# Fitting a minibinder to a DnaA N-terminal domain-containing protein

Let's start with a methionine. Its flexible, oily side chain lay on a target helix, with a tryptophan and a phenylalanine beside it and charged residues around the rim. This site belonged to a DnaA N-terminal domain-containing protein from Actinomycetota, and a 69-residue minibinder faced it mainly with its first and third helices.

The target sequence: MDEAHEIDLAGLKTRWNDILDDLESTNRTAWMALFDGRLAAVDSHTVTLDFSDATKLAGGHGFERARRPQFAEALSQSIGRILGSPLRVIVTADD

The starting binder: QRYYTRKERIERMAPAVLRDKPPAVVEIALPLIRKFAKRNDDNAIYELLFVVEEEGDEEALRRFAEKNQ

Computed backbone of the complex, before any changes:
Amino acid sequence: MDEAHEIDLAGLKTRWNDILDDLESTNRTAWMALFDGRLAAVDSHTVTLDFSDATKLAGGHGFERARRPQFAEALSQSIGRILGSPLRVIVTADD
Amino acid sequence: QRYYTRKERIERMAPAVLRDKPPAVVEIALPLIRKFAKRNDDNAIYELLFVVEEEGDEEALRRFAEKNQ
């Protein structure tokens, strides 16, 4: 239904696989680092990916890679290609 | 949002990483992936796939295997 207008979290979740497929094809290393993230929030400017689940990978450095800003930038570009407007990607792990 | 399981994530990531690697690298990586999967050690598979993608040579994989026996 959503035709790639302003997006809310549900709409972003619907398109998420397409965005990740784009990231895989354009920046595989960023895709490897970021596909584990959970979409936690979105607003008109930013999307938040939560890596709390990934921090359970002790010794694996999974979240360390996800924090690299070049990967967030690559994902922002993939969002822009799929949705028509990029969002700044904020990576968190919690608590 | 539907979350992928860890196995689904690895199932998707491993073919993507291995499809353009030399046969010699794939021959070392696949048995390691199978070994770690049998142990349910998804973290080891995840880290192995980054070694393959970032270093991509036989010696790096053998060092990884020694470290993760």
């Amino acid at each position: 239904m959503d035709e790639a207008h302003e997006i809310d979290l549900a709409g972003l979740k619907t398109r998420w696989n397409d965005i990740l497929d784009d990231l895989e094809s354009t920046n595989r290393t960023a895709w490897m680092a970021l596909f584990d993230g959970r979409l936690a929030a979105v607003d008109s400017h930013t999307v938040t990916l939560d890596f709390s689940d990934a921090t359970k990978l002790a010794g694996g450095h999974g979240f360390e890679r996800a924090r690299r800003p070049q990967f967030a930038e690559a994902l922002s570009q993939s969002i822009g290609r799929i949705l028509g407007s990029p969002l700044r990607v904020i990576v968190t792990a919690d608590d | 949002q539907r979350y992928y399981t860890r196995k689904e994530r690895i199932e998707r990531m491993a073919p993507a990483v291995l499809r353009d690697k030399p046969p010699a690298v794939v021959e070392i990586a696949l048995p390691l992936i199978r070994k770690f999967a049998k142990r349910n050690d998804d973290n080891a598979i995840y880290e192995l796939l980054f070694v393959v993608e970032e270093e991509g040579d036989e010696e790096a994989l053998r060092r990884f295997a020694e470290k993760n026996q």

Every structure and every change in binding here was computed, and none was measured. In each round, a script made one or two replacements in the parent sequence, meaning the best binder up to that point, and the result was compared with that parent.

## Round 1: Position 16

With tyrosine in place of Ala16, in the binder's first helix, computed binding went down. Both residues made a backbone hydrogen bond to target Arg28, and the ring added contact with target Glu24. However, binder Arg12 lost touch with target Trp31, so the bulky ring may have disturbed its neighbours. Alanine stayed.

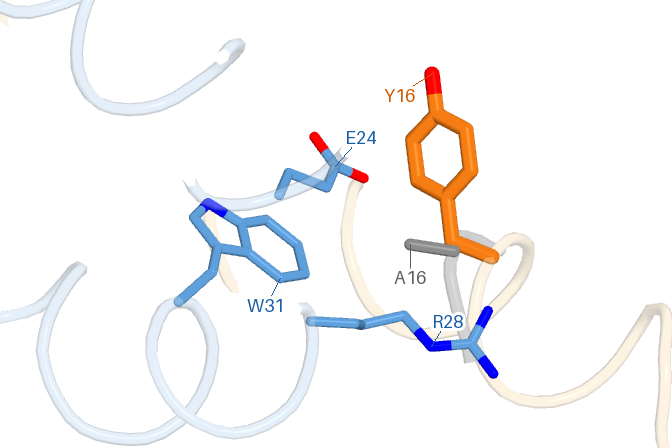
Tyrosine in place of Ala16 near target Glu24, Arg28 and Trp31, with the old side chain gray, the new one orange and target residues blue. Only one of the repeated predictions is pictured each time, with dashes for its possible hydrogen bonds; a bond that most other predictions lack is treated as absent in the text.

## Round 2: Positions 9 and 53

Next came tyrosine in place of Arg9 and leucine in place of Glu53, and computed binding fell. Two salt bridges disappeared: from Arg9, in the first helix, to target Asp36, and from Glu53, in the third, to target Arg28. New binder contacts with target Met32 apparently did not compensate, although the cost could not be divided between the replacements. Neither was kept.

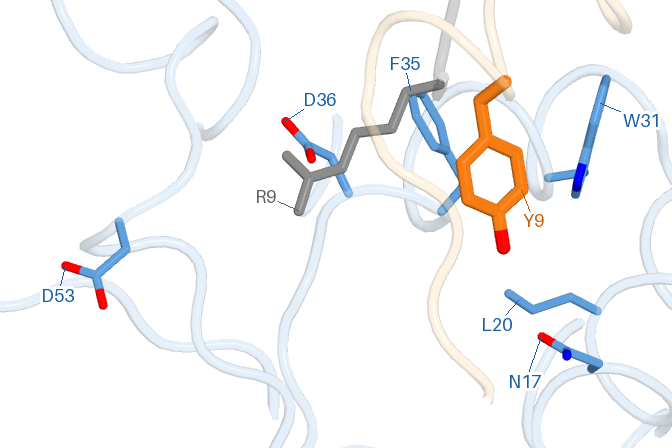
Tyrosine in place of Arg9, with target Trp31, Phe35 and Asp36.

## Round 3: Positions 9 and 50

Lysine in place of Arg9, together with asparagine in place of Phe50, lowered computed binding. Lysine hydrogen-bonded to the backbone of target Phe35 but lacked the bridge to target Asp36. In the binder's third helix, Phe50 had covered target Met32, Ala33 and Arg65, whereas asparagine reached only the arginine. Losing that hydrophobic cover was a plausible cause, and the parent sequence stood.

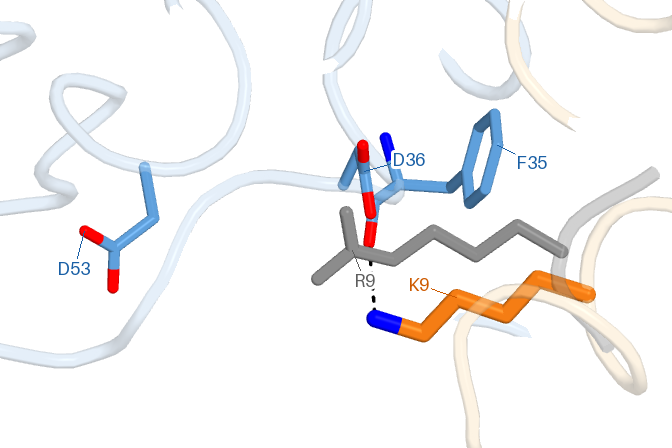
Lysine in place of Arg9, with target Phe35, Asp36 and Asp53.

## Round 4: Positions 47 and 50

With alanine in place of Glu47 and serine in place of Phe50, computed binding went down. Alanine gave up the salt bridge to target Arg65. Serine hydrogen-bonded to that arginine but no longer reached target Met32 or Ala33, and binder Glu54 lost its bridge to target Arg68. Any of these losses could have mattered, and the pair was dropped.

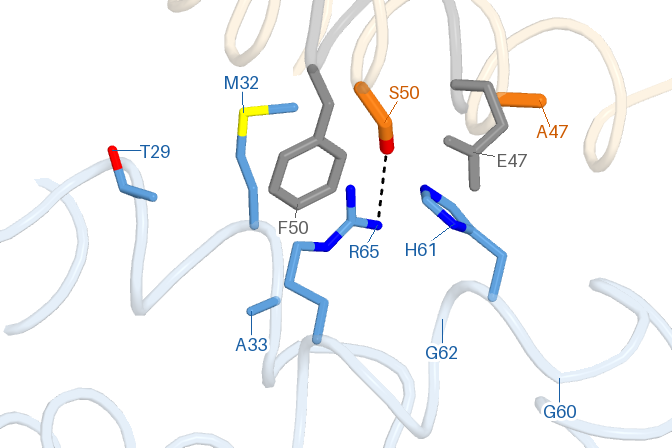
Serine in place of Phe50 and alanine in place of Glu47, with target Met32, Ala33 and Arg65.

## Round 5: Positions 3 and 43

Alanine in place of Tyr3 and serine in place of Asn43 left computed binding about level. Position 3, in the binder's opening loop, lost its contact with target Arg38. Position 43, in the third helix, went from resting against target Leu57 to hydrogen-bonding with its backbone. The effects were perhaps small, or perhaps cancelled. The parent sequence was retained.

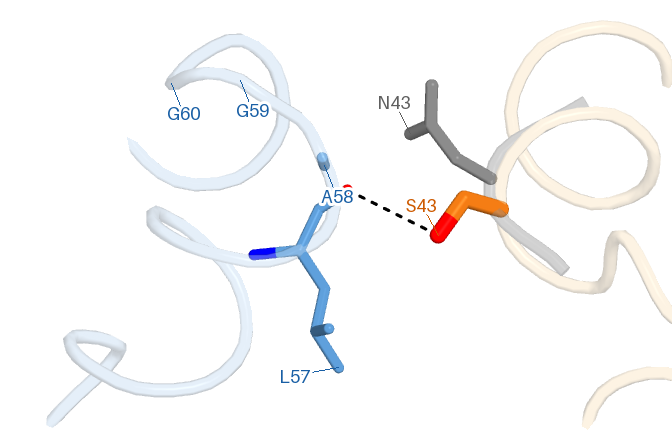
Serine in place of Asn43, with target Leu57 and Ala58.

## Round 6: Position 16

With serine in place of Ala16, computed binding went up. Serine kept the backbone hydrogen bond to target Arg28, added a hydrogen bond to target Glu24 and nestled against target Trp31. Elsewhere, binder Tyr3 gained a hydrogen bond to target Arg38. Think back to the tyrosine at position 16: this spot seemed to welcome a hydroxyl on a small side chain. Ser16 entered the parent sequence.

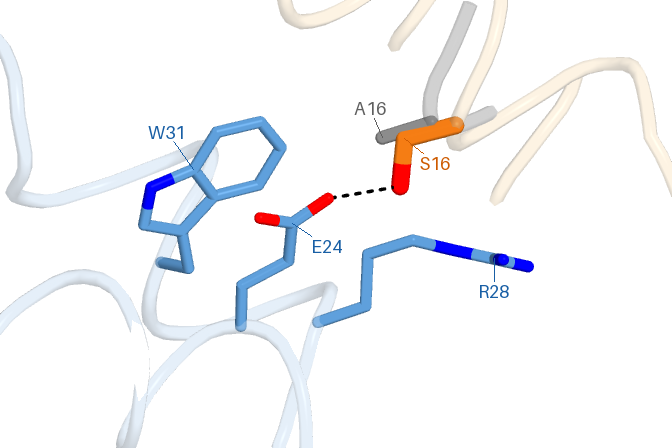
Serine in place of Ala16, with target Glu24, Arg28 and Trp31.

## Round 7: Positions 43 and 47

Aspartate in place of Asn43, paired with serine in place of Glu47, sent computed binding down. In this parent, Asn43 hydrogen-bonded to the backbone of target Leu57, which aspartate only grazed. Serine found the backbone of target Ala58 but surrendered the salt bridge to target Arg65. That loss echoed round 4 and may have contributed. Both replacements were discarded.

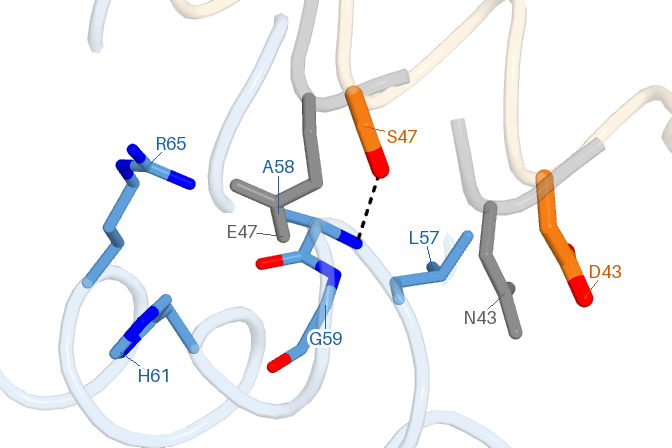
Aspartate in place of Asn43 and serine in place of Glu47, with target Leu57, Ala58 and Arg65.

## Round 8: Position 9

Alanine in place of Arg9 made little difference to computed binding. The salt bridge to target Asp36 vanished, while even the short methyl group still touched target Phe35. That bridge therefore looked dispensable, which shifted suspicion in rounds 2 and 3 toward binder positions 53 and 50. The parent sequence kept its arginine.

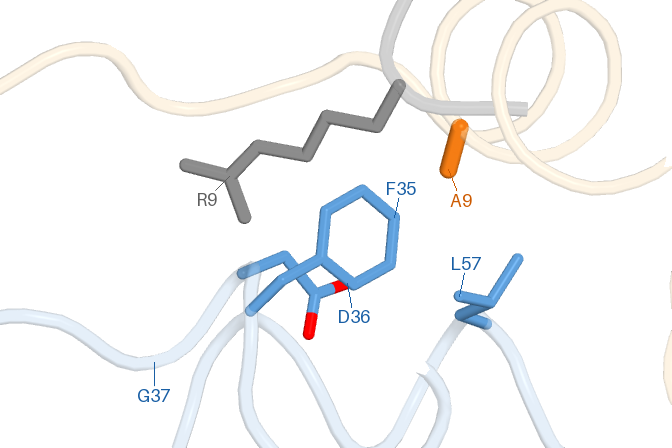
Alanine in place of Arg9, with target Phe35, Asp36 and Leu57.

## Round 9: Positions 17 and 50

With glutamate in place of Val17 and alanine in place of Phe50, computed binding went down sharply. Both original residues had leaned on target Met32, from the first and third helices respectively. The variant could not be placed reliably on the target, so its contacts were unknown. Adding a charge and removing a ring presumably spoiled the methionine's oily surroundings. Neither change survived.

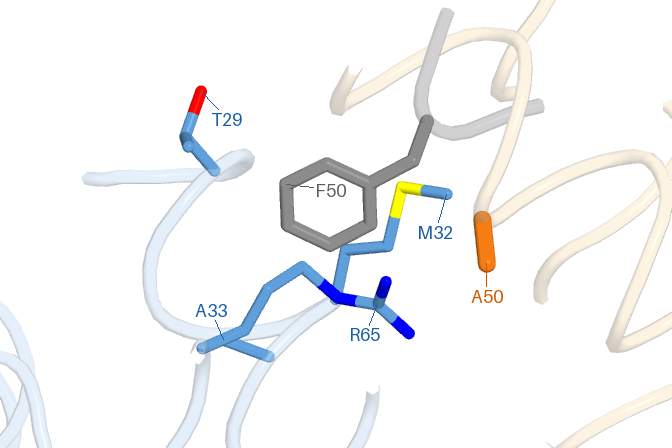
Alanine in place of Phe50, with target Thr29, Met32, Ala33 and Arg65.

## Round 10: Position 31

Alanine in place of Pro31 raised computed binding. Neither residue, in the binder's second helix, made lasting contact with the target, so the contacts did not explain the gain. Proline lacks the backbone amide hydrogen that helices use, and alanine may have steadied the fold. Ala31 was carried forward alongside Ser16.

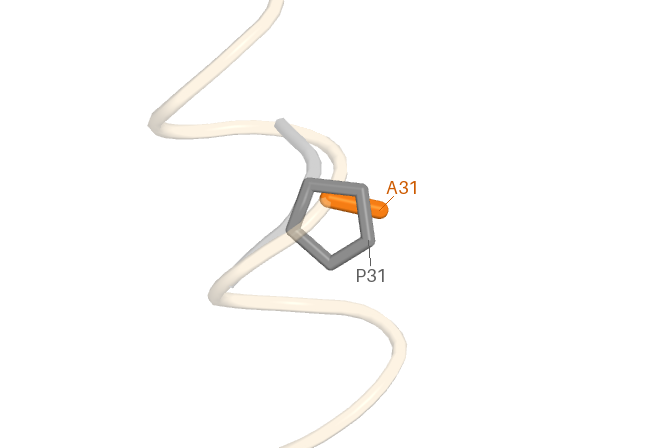
Alanine in place of Pro31, with the old binder laid onto the new pose and no target residue near enough to draw.

## Round 11: Position 53

Arginine in place of Glu53 brought a steep fall in computed binding. Glutamate had formed a salt bridge with target Arg28, and the replacement set two positive charges side by side. A new hydrogen bond to target Thr29 was apparently poor compensation for turning attraction into repulsion. Glu53 remained.

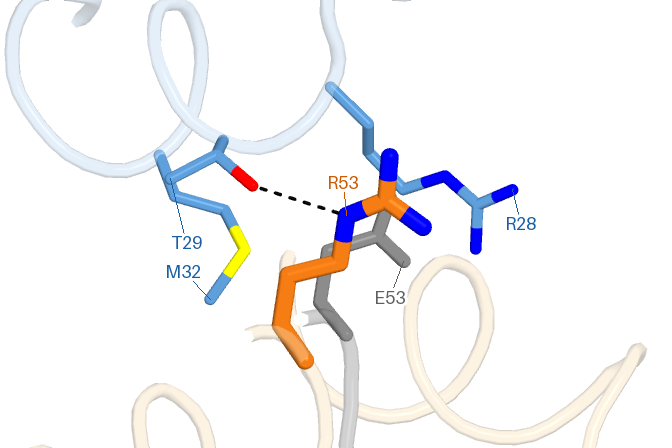
Arginine in place of Glu53, with target Arg28, Thr29 and Met32.

## Round 12: Positions 9 and 43

With alanine in place of Arg9 and aspartate in place of Asn43, computed binding went up. Position 9 let go of target Asp36 and Leu57 but stayed against target Phe35. Aspartate settled against target His61, which asparagine had only brushed in this parent. Each replacement had appeared before without a gain, so neither could claim the credit alone. Both joined the parent sequence.

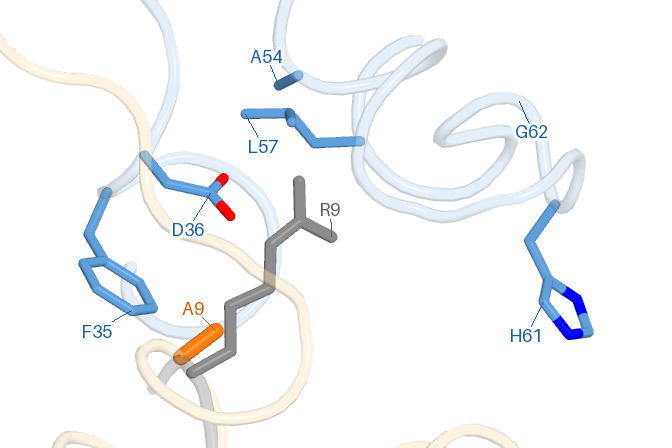
Alanine in place of Arg9, with target Phe35, Asp36, Leu57 and His61.

## Round 13: Position 47

Tyrosine in place of Glu47 took computed binding down. The ring lay against target His61, but the position lost its salt bridge to target Arg65. Although binder Glu54 picked up a bridge to that arginine, the result suggested that the acid was particularly useful at position 47. Glutamate was kept.

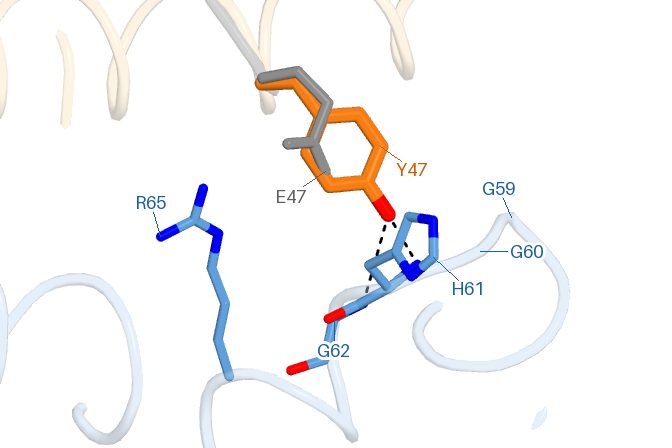
Tyrosine in place of Glu47, with target His61 and Arg65.

## Round 14: Position 50

With aspartate in place of Phe50, computed binding plunged. The ring had spanned target Thr29, Met32, Ala33 and Arg65, whereas aspartate made only glancing contacts. The binder shifted, and its Glu47 lost the bridge to target Arg65. Even beside an arginine, this largely nonpolar patch seemed to need hydrophobic bulk more than negative charge. The parent sequence stood.

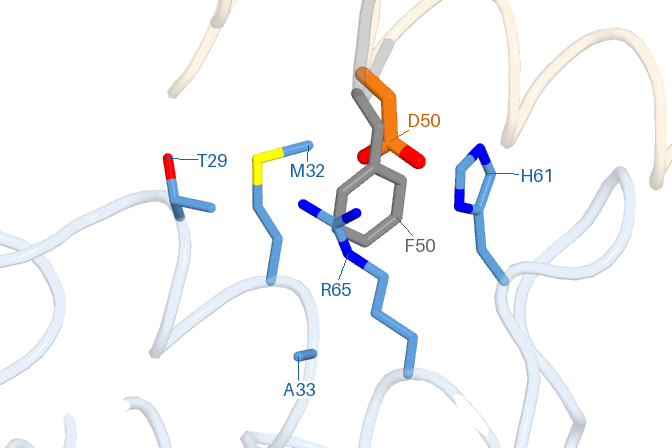
Aspartate in place of Phe50, with target Thr29, Met32, Ala33 and Arg65.

## Round 15: Position 43

Asparagine in place of Asp43 restored the starting residue, and computed binding held roughly steady. Both side chains, similar in shape, rested against target His61. The negative charge thus appeared unnecessary here, and unlikely by itself to explain round 12. Asp43 stayed in the parent sequence.

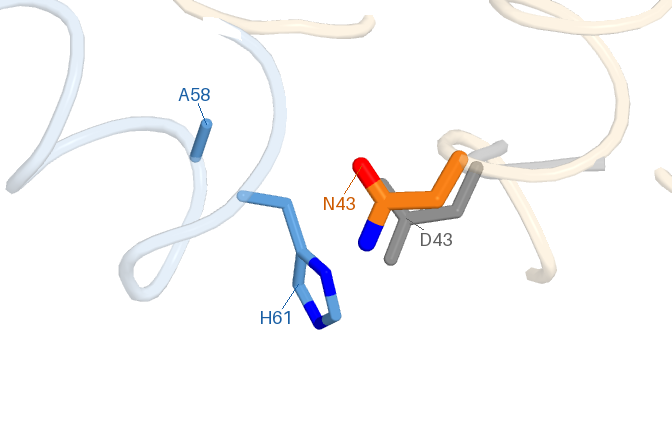
Asparagine in place of Asp43, with target Ala58 and His61.

## Round 16: Position 53

Arginine in place of Glu53, now tried in the updated parent, drove computed binding far down. It touched target Arg28 and Met32 and hydrogen-bonded to target Thr29, but the salt bridge was gone. This time no close approach of its charge to target Arg28 appeared, so losing the bridge was the likelier common cause in both rounds. The replacement was rejected.

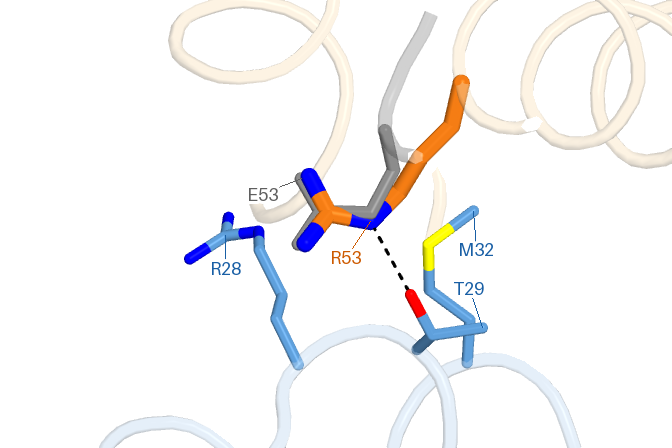
Arginine in place of Glu53, beside target Arg28, Thr29 and Met32.

## The final design and what the target wanted

The best design was the one from round 12, carrying Ala9, Ser16, Ala31 and Asp43. Its computed binding was far above that of the starting binder, and its interface was predicted with confidence.

The final binder: QRYYTRKEAIERMAPSVLRDKPPAVVEIALALIRKFAKRNDDDAIYELLFVVEEEGDEEALRRFAEKNQ

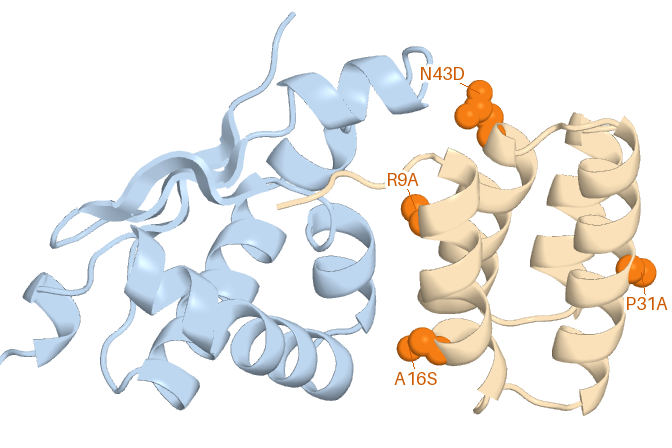
The whole final complex, with the target pale blue, the binder pale orange and the side chains that differ from the start as orange spheres.

So what did the predictions favor? At the centre, they favored hydrophobic cover for target Met32 and its neighbours. The clearest case was binder Phe50, since every variant with a smaller or polar residue there fared worse. Binder Met13 and Val17 completed that cover, though the first was never varied and the second never alone.

Around the rim, they favored acids facing the target's arginines: binder Glu53 for target Arg28, and binder Glu47 for target Arg65. They also preferred a small hydrogen-bond donor at binder position 16, facing target Glu24, and alanine over proline at binder position 31, away from the interface. Binder positions 9 and 43 were more forgiving, with alanine sufficient at the first and either asparagine or aspartate acceptable at the second.

The things to avoid in the binder, by these predictions, were a bulky ring at position 16, loss of the acid at 47, a positive charge at 53, and a small or charged side chain in place of the ring at 50.